# Substitutions in a nanobody against a Rhodopseudomonas DNA polymerase

The target was a DNA polymerase from Rhodopseudomonas.

Target sequence: MTTVADMPLDTILARLRAQTDALRAAGVAKLFVFGSRARGDARPDSDLDVLVKMQPDYKLTWKTPLEIGSICEEATGISTQVTLHGDHLKPRFVERIADDLVEAI

Starting nanobody, numbered sequentially along the chain: ELQLVESGGGLVQAGGSLTVSCAASGFTSDDVTDHWSRQAPGKERELVATIDSAGSTKYADTVKGRFTISRDNAKNTLYLQMNSLKPEDTAMYYCAREDHLEAWTFYWGQGTQVTVSG

Here is the predicted structure of the unmutated complex.
């Protein structure tokens, strides 16, 4: 039995993809996994790091990242950190995660 | 490990006061926007109060004048002082942080229950 602590990336991706309709309804255009879960060096208590590109005309509200994170957490059972893609991303951050990105949606 | 952990919830009589806290551990930036939200049973989650990186605050009309959000950056702790509590303030209270240091990364806690009895 696979626990949350050792869930393989392919299983994470499959579970996120099963939620495509819910994520689209919450305004997601694309969703990437990055960080330790994407690299395969996650600890049992590691968060799931997701980078989200929003639909161009979607109006963000204060709860939008929470809604997206909750969908991901319910699907995977892994505590999820949401980062929004946009012009505000620092170049150092982009460089750090560039080789890690794995497209789920 | 970056975490937000709420505490200080409990049972209080109507008209009373209560402060809930949110300990923010592992964060190294003060370039954040923080908020408290709440969700009562059977209701949608609603925004209660925000505090931006400059310390500017905003409040929901339903709590304005009764609740005060504040942040102690030296202790990495967010507070919500709740005065003149009403039964309709009964809810699970959640803190959240938008960290702007390198990206817009969002964090939220598990919540602390506040119950106001009439």
């Amino acid at each position: 039995m696979t626990t949350v602590a050792d869930m393989p990336l392919d299983t994470i991706l499959a579970r996120l993809r099963a939620q495509t309709d819910a994520l689209r309804a919450a305004g997601v255009a694309k969703l990437f996994v990055f960080g330790s879960r994407a690299r395969g060096d996650a600890r049992p208590d590691s968060d799931l790091d997701v980078l989200v590109k929003m639909q161009p005309d979607y109006k963000l509200t204060w709860k939008t990242p929470l809604e997206i994170g909750s969908i991901c957490e319910e699907a995977t059972g892994i505590s999820t950190q949401v980062t929004l893609h946009g012009d505000h991303l620092k170049p150092r951050f982009v460089e750090r995660i560039a080789d890690d990105l794995v497209e789920a949606i | 490990e970056l975490q937000l952990v709420e505490s200080g919830g409990g049972l209080v009589q109507a008209g009373g006061s209560l402060t809930v806290s949110c300990a923010a551990s592992g964060f190294t930036s003060d370039d954040v926007t923080d908020h408290w939200s709440r969700q009562a049973p059977g209701k949608e989650r609603e925004l209660v109060a925000t505090i931006d990186s400059a310390g500017s605050t905003k409040y929901a009309d339903t709590v304005k004048g009764r609740f005060t959000i504040s942040r102690d950056n030296a202790k990495n702790t967010l507070y919500l002082q709740m005065n003149s509590l009403k039964p309709e303030d009964t809810a699970m209270y959640y803190c959240a942080r938008e960290d702007h240091l390198e990206a817009w990364t969002f964090y939220w806690g598990q919540g602390t229950q506040v119950t106001v009895s009439g």

However plausible, the structures and binding effects described here were computed, not measured.

## Round 1: E102W

Binder Glu102, in CDR3, formed a salt bridge with target Arg96, packed against Lys90 and Phe93, and shared a backbone hydrogen bond with Lys90. With E102W, predicted binding deteriorated sharply relative to the starting design, which remained the parent. No reliable pose emerged, but the bulky, neutral indole probably could not replace a carboxylate facing arginine.

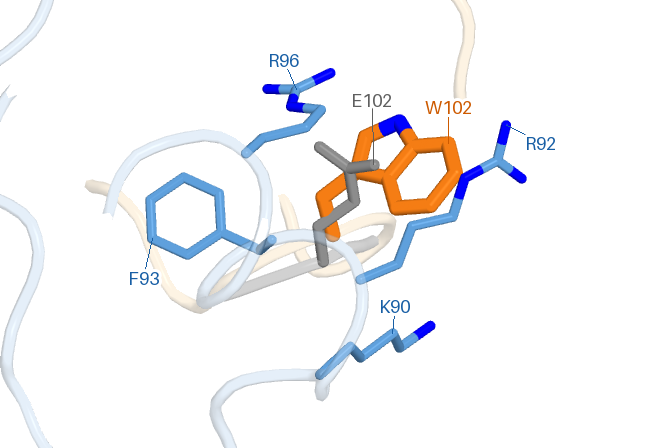
E102W beside target Lys90, Arg92, Phe93 and Arg96, with the old side chain gray, the new one orange and target residues blue. Only one of the repeated predictions is pictured each time, with dashes for its possible hydrogen bonds; some don't hold up in repeat predictions, and the text doesn't count them.

## Round 2: F106Q

Binder Phe106, also in CDR3, rested against target Pro65 and Leu84 and paired its backbone with that of Val82. The computed verdict on F106Q was much weaker binding, and the parent stayed. The variant could not be placed confidently; a polar amide presumably suited this hydrophobic patch poorly.

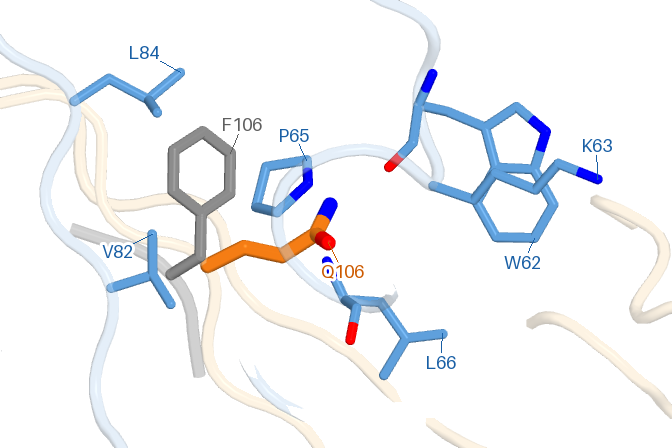
F106Q laid onto the parent's pose, with target Trp62, Lys63, Pro65, Leu66, Val82 and Leu84.

## Round 3: F106D

F106D put aspartate in place of the same ring beside target Pro65 and Leu84. All told, the variant was predicted to bind far more weakly and was dropped. Its pose was uncertain, but burying a charge among nonpolar side chains would likely be costly.

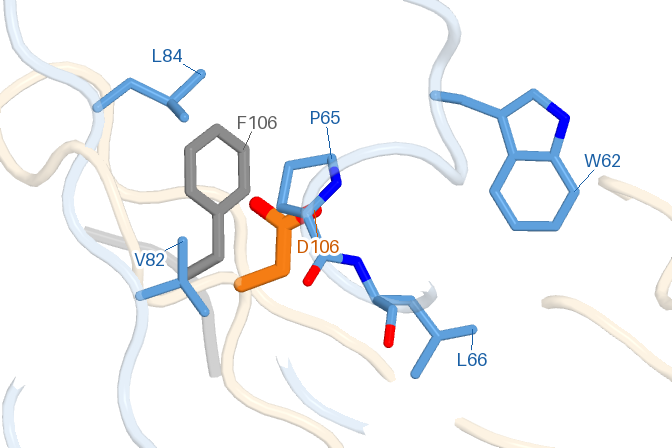
F106D laid onto the parent's pose, with target Trp62, Pro65, Leu66, Val82 and Leu84.

## Round 4: T105R

Binder Thr105, in CDR3, hydrogen-bonded to target Thr83. With T105R, the modelled hold on the target tightened, and this variant became the parent.

Arg105 still hydrogen-bonded to target Thr83, now packed against it too, and formed a salt bridge with Asp49. Elsewhere, binder Trp104 gained packing against target Leu84, while binder Tyr107 lost its hydrogen bond to target Gln81. The benefit probably came from a positive side chain long enough to reach the aspartate without giving up the existing contact.

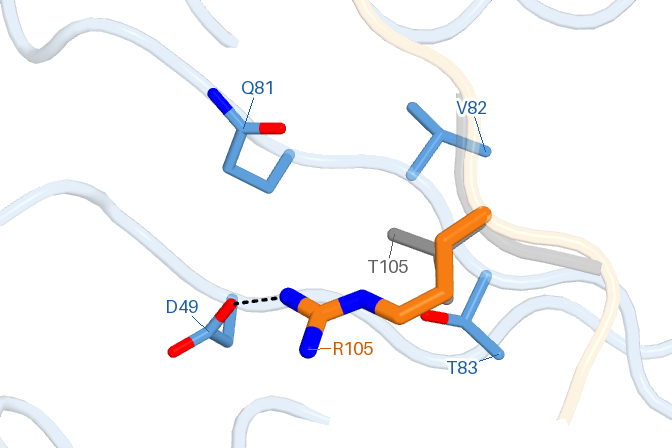
T105R with target Asp49, Gln81, Val82 and Thr83.

## Round 5: E102L

E102L replaced the binder glutamate that paired with target Arg96 and touched Phe93. Relative to the parent, predicted binding fell steeply, and the substitution was discarded. No dependable pose resulted. Leucine might suit a neighboring phenylalanine, but apparently that could not repay the lost charge pair.

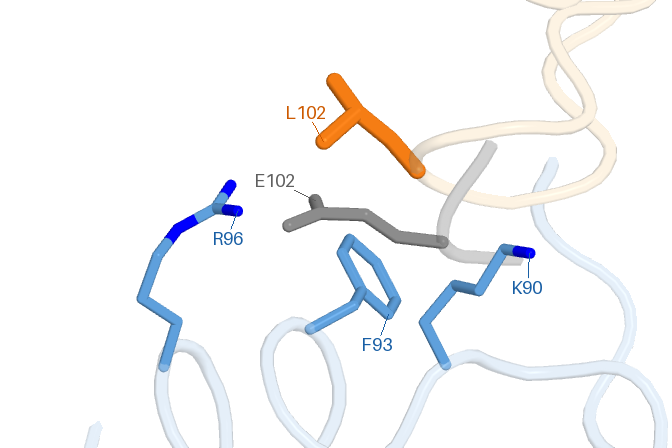
E102L with target Lys90, Phe93 and Arg96.

## Round 6: F106M

F106M exchanged the binder ring lying against target Pro65 and Leu84 for methionine. The verdict was a large predicted loss, so Phe106 stayed. The new contacts could not be established. Since methionine is also nonpolar, the result suggested that the patch needed the ring's rigid shape as well as its hydrophobicity.

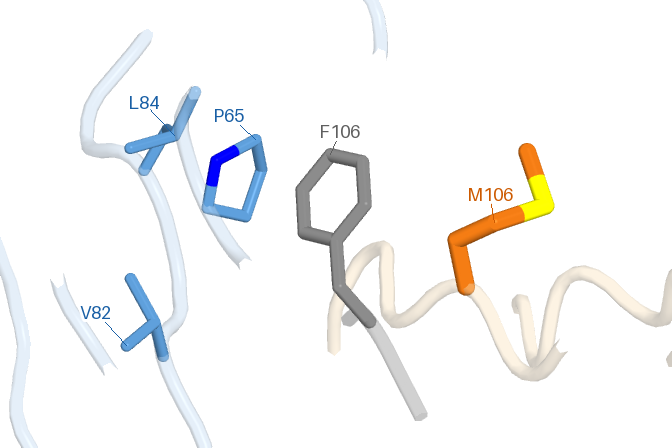
F106M with target Pro65, Val82 and Leu84.

## Round 7: W104Y

Binder Trp104, in CDR3, packed against target Leu84 and His88, with backbone hydrogen bonds to both. Overall, the W104Y variant was expected to bind more weakly and was not kept. Tyr104 retained only the packing against His88. Its polar-tipped ring may have sat differently, pulling the backbone away from its partners.

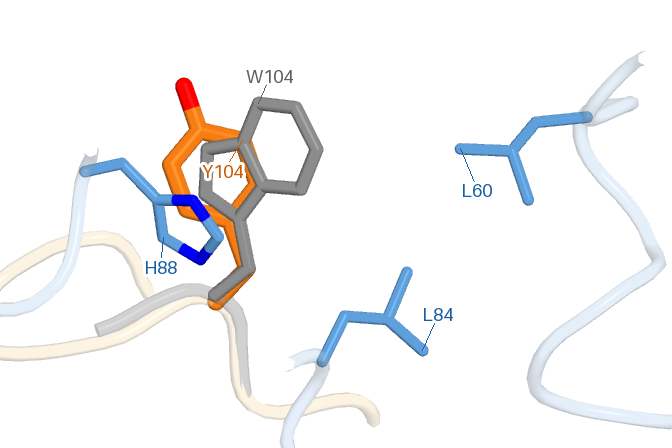
W104Y with target Leu60, Leu84 and His88.

## Round 8: L101W and W104L

In the binder's CDR3, Leu101 only grazed target Lys90, while Trp104 engaged target Leu84 and His88. With L101W and W104L together, the predicted hold tightened, and both passed into the new parent.

Trp101 made a backbone hydrogen bond to target Lys90 and leaned on Arg92. Leu104 kept the packing and the backbone pairing with target Leu84, and still touched His88 but lost the hydrogen bond to it. Binder Phe106 gained a backbone hydrogen bond to target Gln81 and packing against Val82. The loop may have settled better as a whole, but neither substitution could be credited alone.

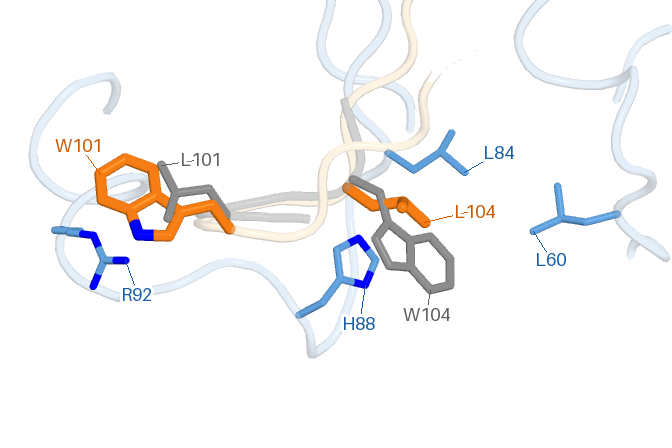
L101W and W104L with target Leu60, Leu84, His88 and Arg92.

## Round 9: W101L and F106S

W101L reverted the binder residue contacting target Lys90 and Arg92, while F106S replaced the ring against target Pro65, Val82 and Leu84. Computed binding deteriorated greatly, and the parent stood. No trustworthy pose was obtained. The earlier results at position 106 made the small, polar serine the likelier cause, although the effects were not separated.

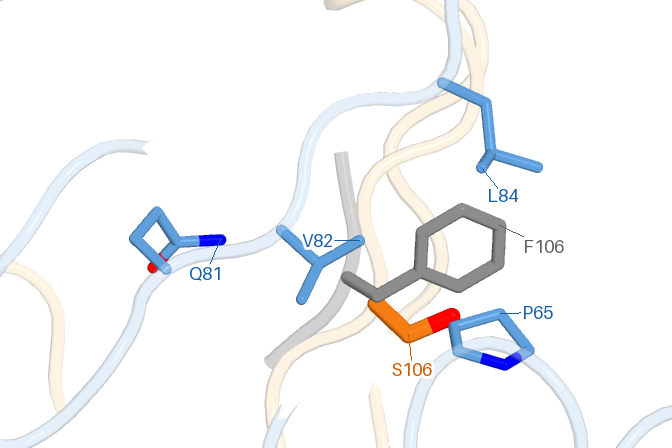
F106S laid onto the parent's pose, with target Pro65, Gln81, Val82 and Leu84.

## Round 10: E102L

E102L was now made in the current parent, where Glu102 still contacted target Lys90, Phe93 and Arg96. The predicted verdict was again much weaker binding, and glutamate stayed. The pose was again unresolved, suggesting that the changes on either side had not made the salt bridge dispensable.

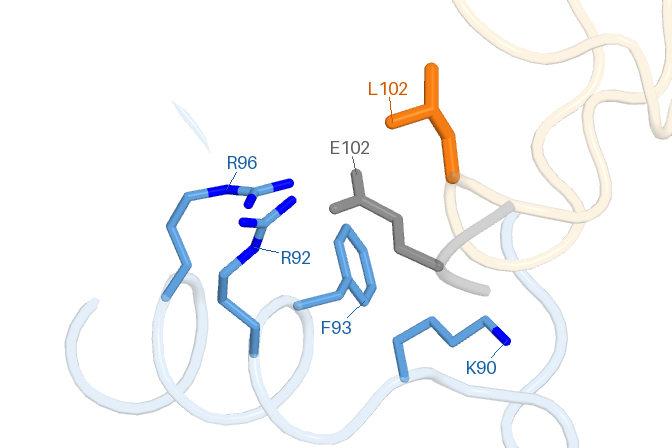
E102L with target Lys90, Arg92, Phe93 and Arg96.

## Round 11: L104I

Binder Leu104 lay against target Leu84 and His88 and paired its backbone with that of Leu84. All told, the L104I variant was predicted to bind more strongly, and it became the parent.

Ile104 preserved those contacts and restored the backbone hydrogen bond to target His88. Isoleucine branches nearer the backbone than leucine and favors extended conformations, which may have helped this segment lie along the target's strand.

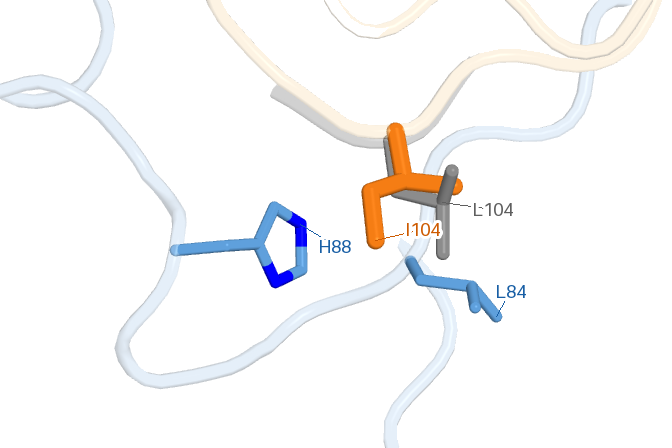
L104I with target Leu84 and His88.

## Round 12: H35F

Binder His35, in CDR1, packed against target Trp62. With H35F, the modelled hold loosened greatly, so histidine was retained. Phe35 made only glancing contact with Trp62. The larger ring, lacking histidine's polar nitrogens, perhaps could not adopt the same position.

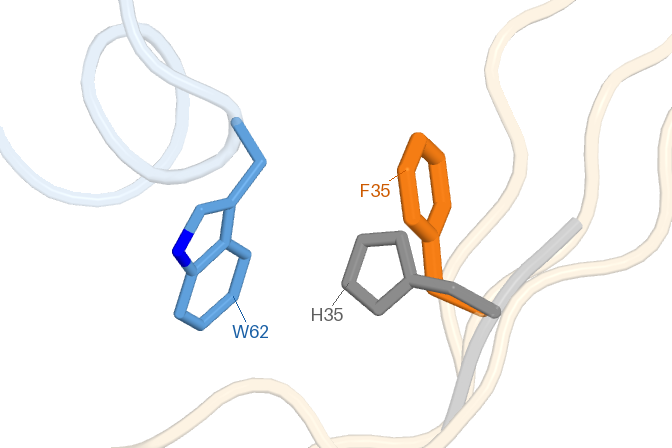
H35F with target Trp62.

## Round 13: Y107Q

Binder Tyr107, in CDR3, rested on target Gln81. With Y107Q, predicted binding dropped far below that of the parent, which was kept.

Gln107 merely brushed target Asp47, Ser79, Thr80 and Gln81. Binder Ile104 lost its packing against target Leu84 and its hydrogen bond to His88, and binder Phe106 lost its hydrogen bond to target Gln81. Binder Glu1 also came near the like-charged target Asp49. The tyrosine may therefore have helped position the surrounding segment.

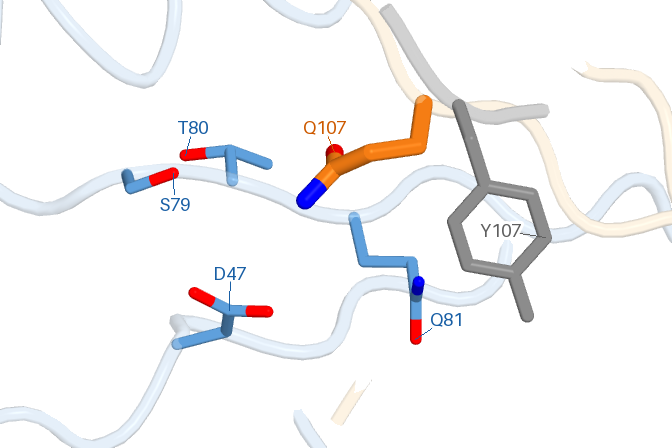
Y107Q with target Asp47, Ser79, Thr80 and Gln81.

## Round 14: I104R and R105F

Binder Ile104 contacted target Leu84 and His88, while binder Arg105 engaged target Asp49 and Thr83. The computed verdict on I104R with R105F was far weaker binding, and neither was adopted. There was no reliable pose to inspect. A charge beside Leu84, the removal of Asp49's partner, or both could have been responsible.

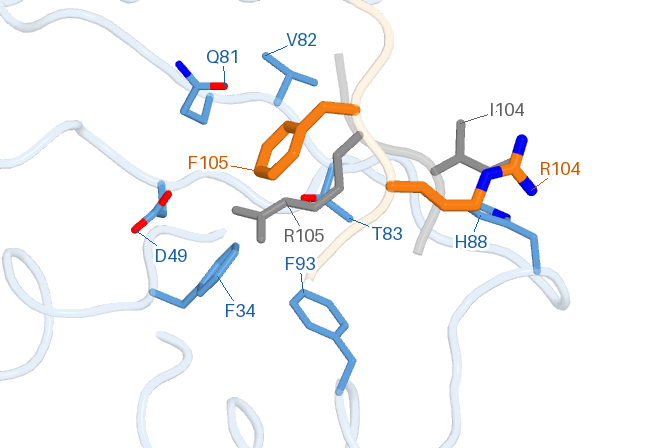
I104R and R105F with target Phe34, Asp49, Gln81, Val82, Thr83, His88 and Phe93.

## Round 15: E102T

E102T placed threonine where the binder's glutamate touched target Lys90 and Phe93 and paired with Arg96. Overall, the variant was expected to bind much more weakly and was set aside. Its placement was uncertain, but polarity without glutamate's reach and charge appeared insufficient.

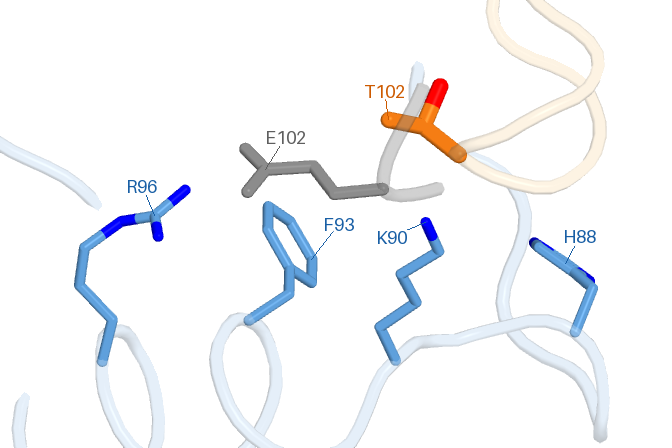
E102T laid onto the parent's pose, with target His88, Lys90, Phe93 and Arg96.

## Round 16: Y107L

Y107L substituted leucine for the binder tyrosine lying against target Gln81. The predicted hold loosened severely, leaving the parent unchanged. No convincing pose emerged. Taken with the glutamine result, this suggested that the broad aromatic face mattered more than polarity or hydrophobicity alone.

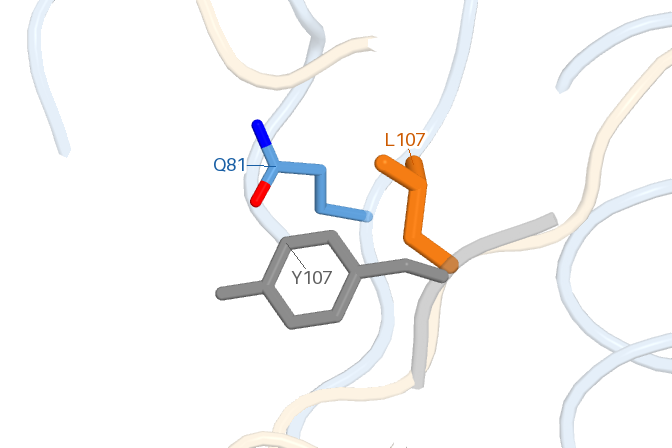
Y107L with target Gln81.

## Round 17: W101H and E102V

In this parent, Trp101 only skimmed target Lys90, whereas Glu102 kept its contacts with target Lys90, Phe93 and Arg96. With W101H and E102V, predicted binding deteriorated sharply, and both were rejected. The complex could not be modelled confidently. Losing glutamate was the likelier cause given earlier rounds, though histidine may have contributed.

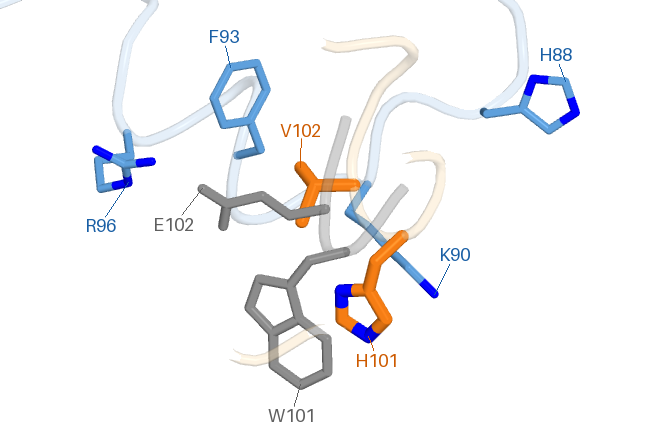
W101H and E102V with target His88, Lys90, Phe93 and Arg96.

## The best design and what this target wants

The best design came from round 11. It carried L101W, W104I and T105R relative to the start, and was predicted to bind far better, with a confidently modelled interface.

Final sequence: ELQLVESGGGLVQAGGSLTVSCAASGFTSDDVTDHWSRQAPGKERELVATIDSAGSTKYADTVKGRFTISRDNAKNTLYLQMNSLKPEDTAMYYCAREDHWEAIRFYWGQGTQVTVSG

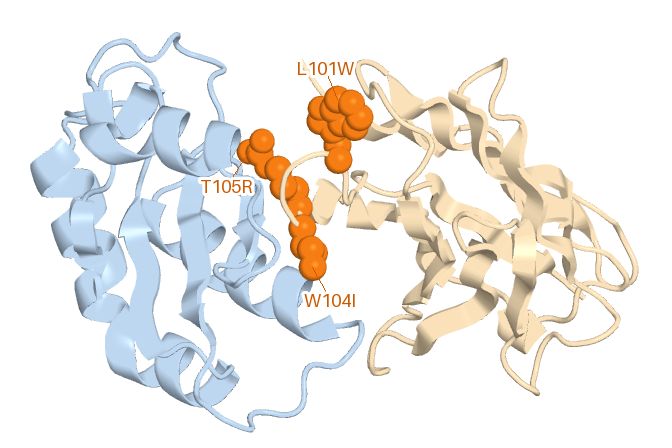
The final complex, with the target pale blue, the binder pale orange and side chains differing from the start as orange spheres.

The predictions favored a CDR3 whose backbone paired with the target's, joining binder positions 102, 104 and 106 to target Lys90, Leu84 and Val82, respectively. Along it they favored complementary charges: Glu102 facing target Arg96, and Arg105 reaching target Asp49. For packing, they preferred the branched, nonpolar Ile104 against target Leu84 and His88, aromatic Phe106 against target Pro65, Val82 and Leu84, and Tyr107 over target Gln81. The contribution of Trp101 was never isolated, and its final contact was marginal.

Outside CDR3, binder His35 and framework residues Ser37, Arg45 and Leu47 gathered around target Trp62, while binder Trp108 covered target Pro65, Leu66 and Val82. Of these binder positions only 35 was varied, and histidine was strongly preferred to phenylalanine.

The predictions argued against neutral replacements for Glu102, nonaromatic residues at 106 or 107, and tyrosine at 104. Even conservative exchanges shifted predicted binding, so the shape of a side chain appeared to matter alongside its chemical class.